The antibody Fv in this tutorial covers a patch of helices and loops on a Mei2-like C-terminal RNA recognition motif domain-containing protein from Perkinsus olseni. The helices mix hydrophobic and acidic side chains, while the main loop offers arginines, valines and exposed backbone. All structures and outcomes here are predicted computationally, not measured by experiment.

Target sequence: MSPIALQTPVAAEIGPTPRGGVTTWMMRNVPSRYTQGELMQEISLAGFEGRFDFFYLPLDRVSMANAGNCFINFTTAEDASEFFDFFAGRVLGRFGSRKVVEVVPAAIQGLPI

Starting antibody: VH: QVQLKESGPDLVQPSQTLSLTCTVSGFSVTGYNVHWVRQPPGKGLEWVGTLLSGGSTVYNSALKSRLSISRDTSKNQVFLKLSSLETEDTAMYYCTRLDDDLRQYLALAYWGQGTSVTVSS VL: DIQMTQTTSSLSASLGDRVTFSCRASQDVLNLLNWYQQKPDGTVKLLIFYADDLHSGVPSRFSGSGSGTDYSLTIANLEQEDFATYFCQQSFSSRFTFGSGTKLEIK

Computed backbone of the complex, before any changes:
């Protein structure tokens, strides 16, 4: 059992997602018009400034728009959990977007060097 | 049917600790964020803090040093404790919750009726 | 924290009038802006979410508009039940903030 609002019911297993040690998220369904700077600023201004140390929103080489996924690493698992609780299942707002973003654990955890 | 109801003392003294309870029905406190909002007499609404469904808290920075929000999941209750009370803490206190269908917009669709608290010597 | 400003503390209007309430945010809140009605008995009700979407059961005479830092609530064809206090609230940040409210009084 866990809070339904904090889980990603479509993308996750029915059981709880292992989030105790997660510091790196992939945010999916990012509206294509976002630039890396715009998305990073939105996340920072929403209360997460100074709490993440890696951010990457790759471009789709064909369209030259973002590829729809971003990667973000938090300095603590506690900050990562708070980010999930606030952003998973939310709209991002810019451009009047109604896209609901997903937040899932990234395949590679931590900040690689 | 989603309902929230606030309860607690209506008169407390300065320097004491306010203890309020939000009793909810129609949903589990582990399934939704529950927010506390207050309104001093003749003034606007002020967000006090949030108990996230996962158990973490976010507090209004002006109150953070005196504030504790917790829950009892077996009783389906959320608690607000505000220590070192001042007369300025006199207010109507509400607990409130998002609507499922409006979760993506963080809109507060369900409100309790509020409980009046007076801080006076 | 994001400051929400409602500069008008009260408005007077008559039944059937159209009124507009203003709300300004200290930064862009990207349409994550909600409007609430507070009746004289203290009852609070969500009216508008995401700047301009009507909550279920709210009469169509209510409408929201705006973007960026400037938002408005309009009530057309005022009815007796509409005389109340109206608050805007930003939900862009996890630290929700409200405007100070505008009271609508009968003229």
């Amino acid at each position: 059992m866990s809070p339904i609002a904090l889980q990603t019911p479509v993308a996750a297993e029915i059981g709880p997602t292992p989030r105790g040690g997660v510091t790196t998220w992939m945010m999916r369904n990012v509206p294509s018009r976002y630039t890396q700077g715009e998305l990073m600023q939105e996340i920072s201004l929403a209360g997460f400034e100074g709490r993440f140390d890696f951010f990457y929103l790759p471009l789709d080489r064909v369209s030259m728009a973002n590829a729809g996924n971003c990667f973000i690493n938090f300095t603590t698992a506690e900050d990562a959990s708070e980010f999930f609780d606030f952003f998973a299942g939310r709209v991002l707002g810019r451009f009047g977007s109604r896209k609901v973003v997903e937040v899932v654990p990234a395949a590679i955890q931590g900040l690689p060097i | 049917q989603v309902q929230l109801k606030e309860s607690g003392p209506d008169l407390v003294q300065p320097s004491q600790t306010l203890s309020l309870t939000c009793t909810v029905s129609g949903f589990s406190v582990t399934g939704y964020n529950v927010h506390w909002v207050r309104q001093p007499p003749g003034k606007g609404l002020e967000w006090v803090g949030t108990l996230l469904s996962g158990g973490s808290t976010v507090y209004n920075s002006a109150l953070k040093s005196r504030l504790s929000i917790s829950r009892d999941t077996s009783k389906n209750q959320v608690f607000l404790k505000l220590s070192s009370l001042e007369t300025e803490d006199t207010a109507m206190y509400y607990c409130t919750r998002l609507d499922d269908d409006l979760r993506q917009y963080l809109a507060l669709a369900y409100w309790g009726q509020g409980t009046s608290v007076t801080v006076s010597s | 924290d994001i400051q929400m400003t409602q500069t008008t503390s009260s408005l007077s209007a008559s039944l059937g009038d159209r009124v507009t309430f203003s709300c300004r945010a200290s930064q862009d809140v990207l349409n994550l802006l909600n409007w609430y009605q507070q009746k004289p008995d203290g009852t609070v009700k969500l009216l508008i979410f995401y700047a301009d979407d009507l909550h279920s059961g709210v009469p169509s005479r209510f409408s929201g508009s705006g973007s960026g830092t400037d938002y408005s609530l309009t009530i057309a064809n005022l009815e007796q039940e509409d005389f109340a206090t109206y608050f805007c609230q930003q939900s862009f940040s996890s630290r929700f903030t409200f405007g100070s409210g505008t009271k609508l009084e009968i003229k």

Numbering is sequential along each chain, and antibody residues are marked heavy or light. At the start, CDR-H3 and CDR-L2 meet the target loop around V91 and R98, while CDR-L3 lies against target L45, A46 and F86. Each candidate is compared with the parent sequence, the best design up to that point.

## Candidate 1

What happens when light Q27I, L32P and S91A are made together? The candidate ranks far lower. The original residues only graze the target: light Q27 at L45, light L32 at R90 and V91, and light S91 at F86 and R90. No reliable binding mode emerges afterward. Proline may distort CDR-L1, but its effect is not isolated.

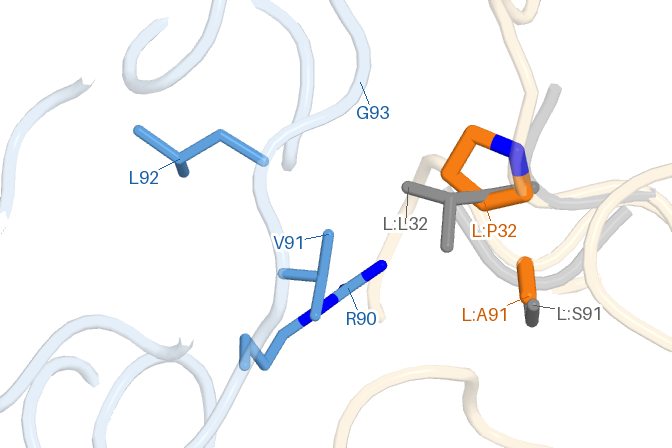
Light L32P and S91A near target R90 and V91, with old side chains gray, new ones orange and target residues blue. The close-ups each come from a single predicted structure, whose polar contacts are dashed; the description keeps to bonds found in a majority of the models.

## Candidate 2

How do heavy S53I, light S91Q and light S93E fare? They are predicted to impair binding severely. Heavy S53 has no lasting contact, and the two CDR-L3 serines brush target A46, F86 and R90. Longer side chains might crowd that surface, although the new complex is too uncertain to show it.

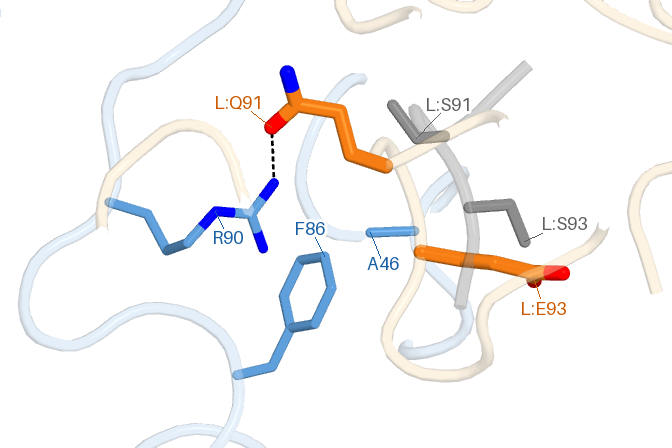
Light S93E and S91Q beside target A46, F86 and R90.

## Candidate 3

What follows from heavy L106N with light Y50S and F92W? The calculation strongly disfavors them. In the parent, heavy L106 rests on target F86 and R90, and light F92 on target E42, L45 and A46. Light Y50 lies against target V91 and R98 and hydrogen-bonds to the S97 backbone. Serine probably cannot match that reach, but without a dependable structure the cause stays open.

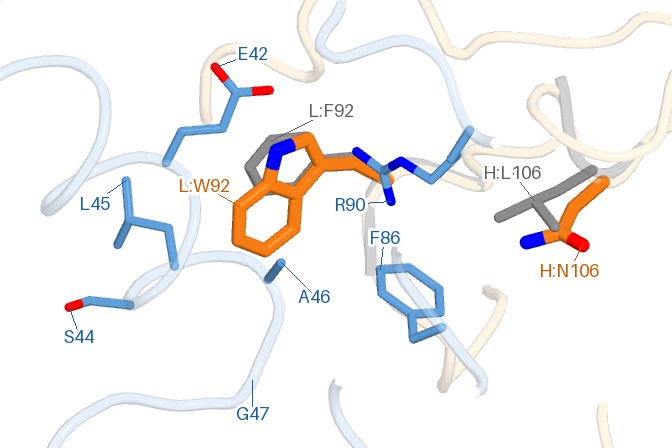
Light F92W and heavy L106N overlaid on the parent's pose, near target L45, A46, F86 and R90.

## Candidate 4

Where do heavy R103P, light D53Y and light S94L leave the design? It ranks far worse, with no settled placement on the target. Heavy R103 originally hydrogen-bonds to the target A88 backbone, light S94 touches target F86, and light D53 forms a salt bridge with target R98. Neutral tyrosine cannot preserve that charge pair, which may be part of the cost.

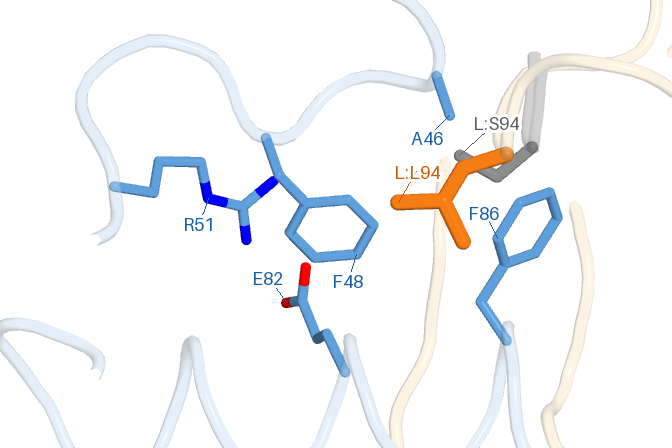
Light S94L among target A46, F48 and F86.

## Candidate 5

What does pairing heavy G31M with light L32D do? The pair is predicted to bind far worse. Heavy G31, in CDR-H1, has no consistent partner, while light L32 skims target R90 and V91. Aspartate might seem suited to a nearby arginine, but partly burying a charge is costly. The modelled complex is too doubtful to test that idea.

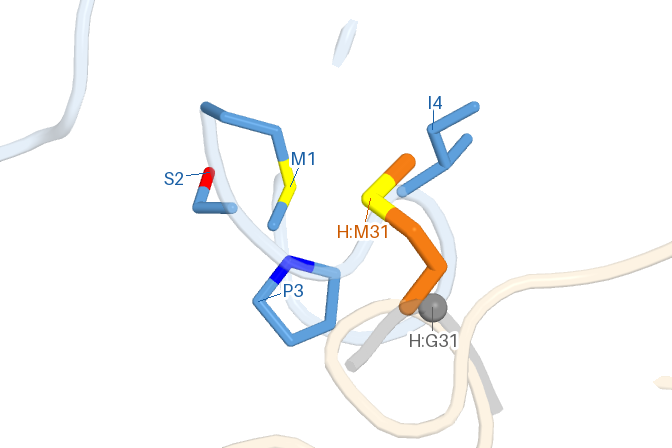
Heavy G31M superimposed on the parent's pose, with target M1, S2, P3 and I4.

## Candidate 6

How does the calculation treat heavy T30M, heavy Q104L and light Y50S? It disfavors them heavily and finds no convincing arrangement. Heavy T30 has no regular contact, but heavy Q104 lies along target R90, V91 and V100 and pairs its backbone with V91. Light Y50S appears in a second poor result, hinting that the tyrosine matters, though other swaps accompany it both times.

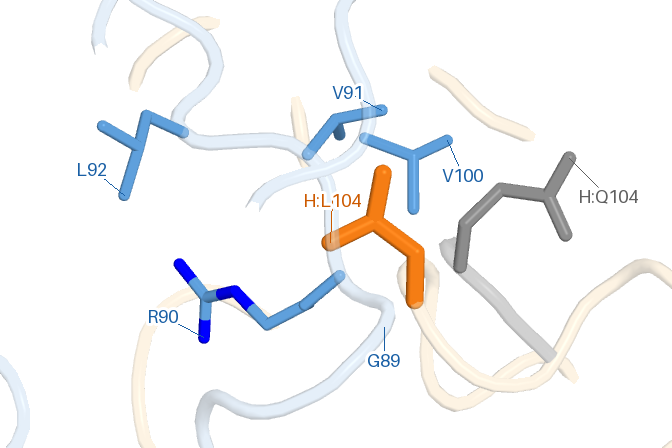
Heavy Q104L placed on the parent's pose, beside target R90, V91 and V100.

## Candidate 7

What if only CDR-L3 changes, through light F92W and S94P? The candidate ranks much lower and cannot be positioned reliably. Light F92 normally sits against target E42, L45 and A46, and light S94 against target F86. A larger ring may fit poorly, or proline, which is rigid and lacks a backbone NH, may disturb the loop.

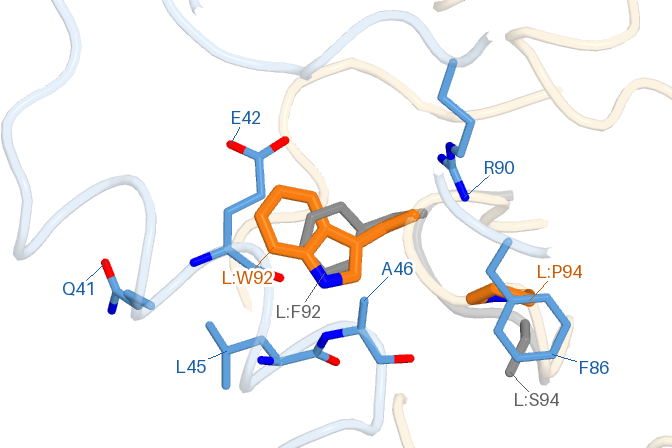
Light F92W and S94P with target E42, L45, A46 and F86.

## Candidate 8

Do heavy L52I and light L32Y help or hurt? They are predicted to impair binding greatly. Heavy L52 leans on target D85, and light L32 sits at the edge of target R90 and V91. Isoleucine branches closer to the backbone and tyrosine adds bulk, so shape could be the problem, but no trustworthy new contacts are available.

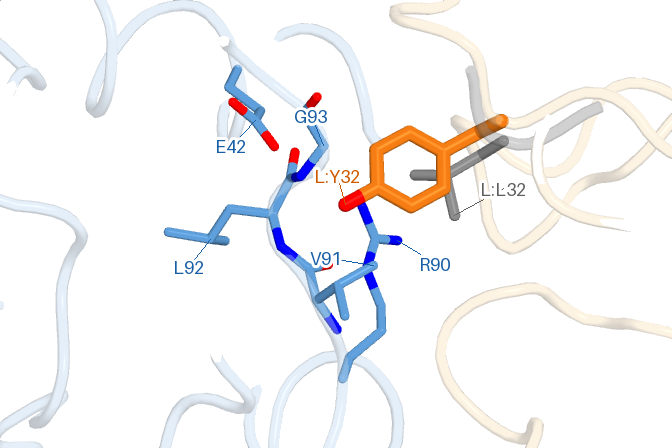
Light L32Y overlaid on the parent's pose, near target E42, R90 and V91.

## Candidate 9

What comes of light N31S, L32Y and D53E? This set ranks far worse, and its binding geometry is unresolved. Light N31 has no stable contact to lose. Glutamate keeps the charge that light D53 offers target R98 but lengthens the side chain. Every candidate replacing light L32 has fared badly, suggesting a structural role despite its faint contacts, although it never changes alone.

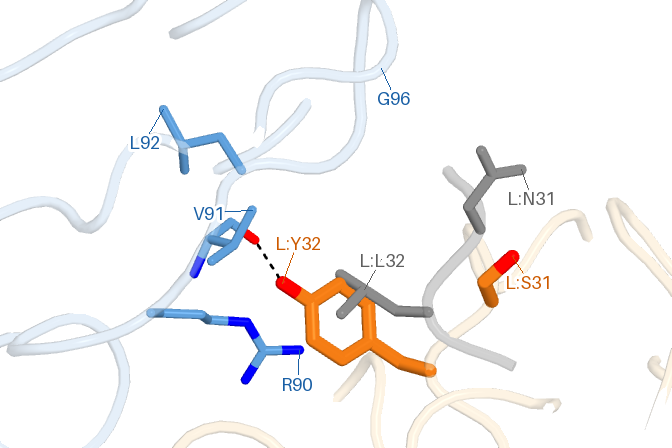
Light L32Y and N31S near target R90, V91 and G96.

## Candidate 10

What does heavy N33Q do by itself? It is predicted to improve binding greatly and enters the parent sequence. The asparagine in CDR-H1 makes no persistent contact, whereas glutamine, one methylene longer, hydrogen-bonds to the backbone of target D85. Heavy S56 also comes to rest on target E82. This swap earns the credit alone, plausibly because the same amide group now reaches the helix.

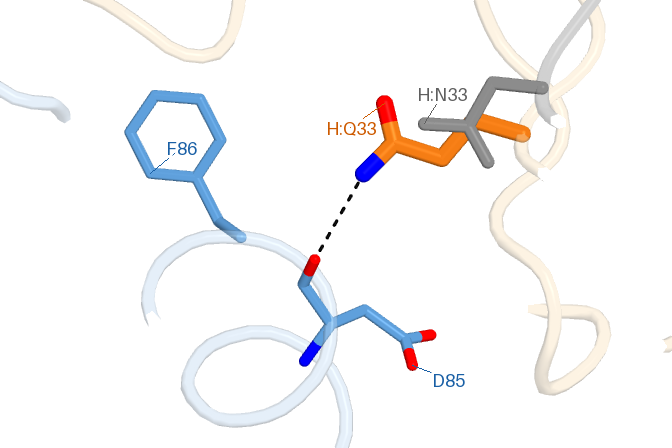
Heavy N33Q beside target D85 and F86.

## Candidate 11

How do light Q27V, L30Q and S93L compare with the updated parent? They rank far lower and yield no credible complex. In the parent, light Q27 grazes target L45, light L30 lies against target E42, G93 and R94, and light S93 meets target A46. Losing the leucine's packing or crowding the serine's site could each contribute.

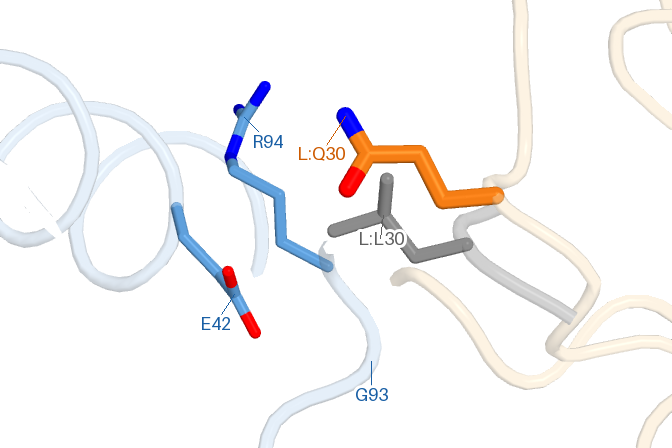
Light L30Q superimposed on the parent's pose, with target E42, G93 and R94.

## Candidate 12

What is the effect of heavy S56T with light S94V? The candidate ranks higher, and both swaps are carried forward. In CDR-H2, heavy S56 touches target E82, while its threonine replacement hydrogen-bonds to target D85. Light V94 keeps the serine's backbone hydrogen bond with target A46 and its contact with F86, and adds packing against F48. A compact hydrophobic group suits those two rings, but either swap could supply the gain.

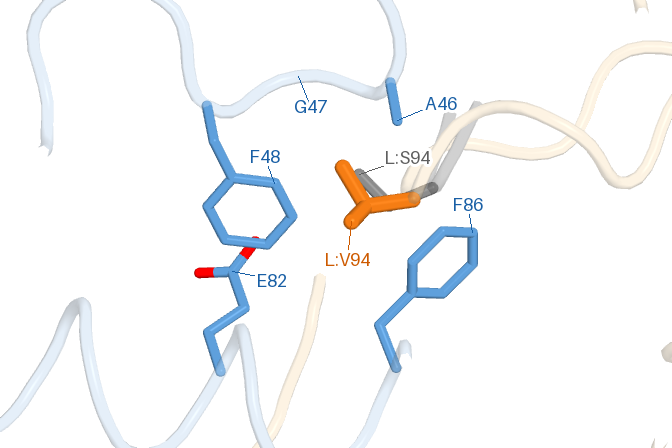
Light S94V among target A46, F48 and F86.

## Candidate 13

Which way do heavy Y105S, light L30R and light S93N move the design? It is predicted to bind far worse, so the parent stays. Light R30 turns contact with target E42 into a salt bridge but approaches the positive target R94. Light N93 hydrogen-bonds to the target backbone at L45 instead of A46, and light S91 gains a backbone hydrogen bond to target R90.

Meanwhile, heavy S105 loses the tyrosine's packing against target V91 and hydrogen bond to R98. Neighboring heavy Q104 loses its backbone pairing with target V91 and its contacts with R90 and V100. The loosened CDR-H3 and the charge repulsion probably outweigh the new bonds.

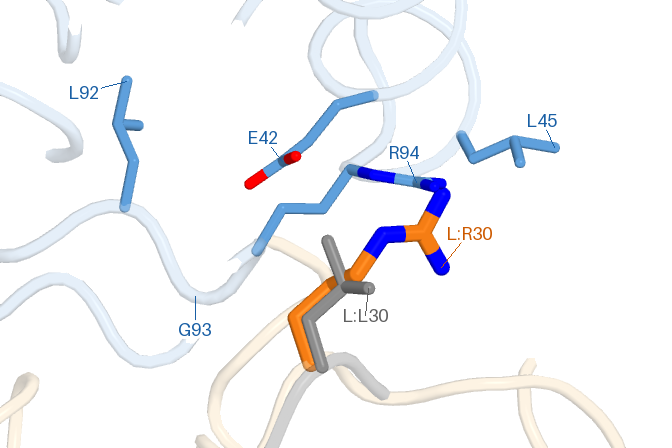
Light L30R near target E42, G93 and R94.

## Candidate 14

What happens when CDR-H3 takes heavy R103K, Q104K and L106G? The calculation favors the set, and all three join the parent sequence. Heavy R103 has no steady contact by now, and its replacement only brushes target R90. Heavy K104 preserves the packing against target R90, V91 and V100 and the backbone pairing with V91, as suits another long, flexible side chain.

Heavy G106 gives up the leucine's packing on target F86 and scarcely reaches R90. A backbone hydrogen bond to target R90 also passes from light F92 to light S91. These contacts do not clearly explain the gain.

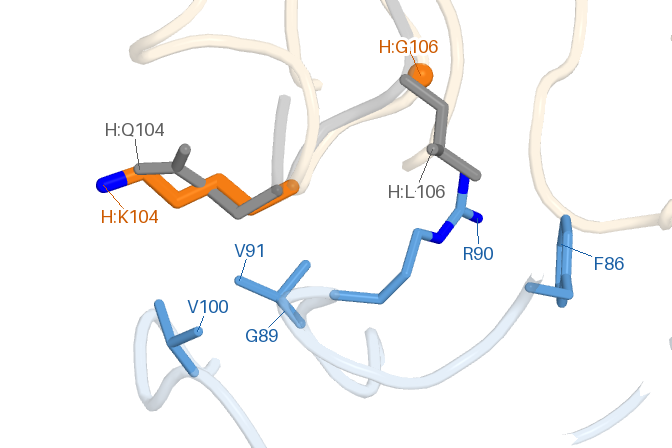
Heavy Q104K and L106G with target F86, R90, V91 and V100.

## What the target wants

Candidate 14 is the best design overall and ranks far better than the start. It carries heavy N33Q, S56T, R103K, Q104K and L106G, plus light S94V.

Its sequence: VH: QVQLKESGPDLVQPSQTLSLTCTVSGFSVTGYQVHWVRQPPGKGLEWVGTLLSGGTTVYNSALKSRLSISRDTSKNQVFLKLSSLETEDTAMYYCTRLDDDLKKYGALAYWGQGTSVTVSS VL: DIQMTQTTSSLSASLGDRVTFSCRASQDVLNLLNWYQQKPDGTVKLLIFYADDLHSGVPSRFSGSGSGTDYSLTIANLEQEDFATYFCQQSFSVRFTFGSGTKLEIK

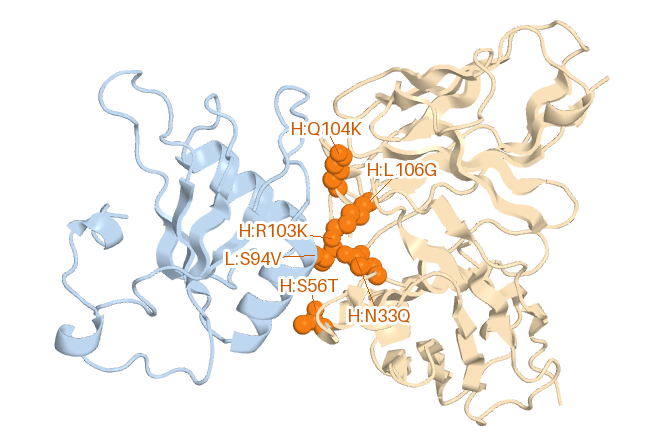
The whole final complex, with the target pale blue, the antibody pale orange and side chains that differ from the start as orange spheres.

Around target E82 and D85, the predictions favor packing from heavy L52 and V58, with hydrogen bonds from heavy T56 and the heavy G54 backbone. Glutamine at heavy 33 is the only predicted gain traced to a single swap, although its hydrogen bond is not among the final contacts. On the neighboring helical surface, the favored design sets light L30 and F92 against target E42, small polar light S93 at the target A46 backbone, and compact light V94 against target F48 and F86.

Along the target loop, the predictions favor a long side chain at heavy 104 with its backbone paired to target V91. They also favor tyrosines at heavy 105 and light 50 to engage target V91 and R98, and aspartate at light 53 to meet that arginine's charge.

The disfavored candidates put proline into the binding loops, shrink those tyrosines to serine, replace light L30 or L32, or enlarge light 91 to 93. Those swaps are all tested in groups, so they are best avoided as likely risks, with the individual cost of each unknown.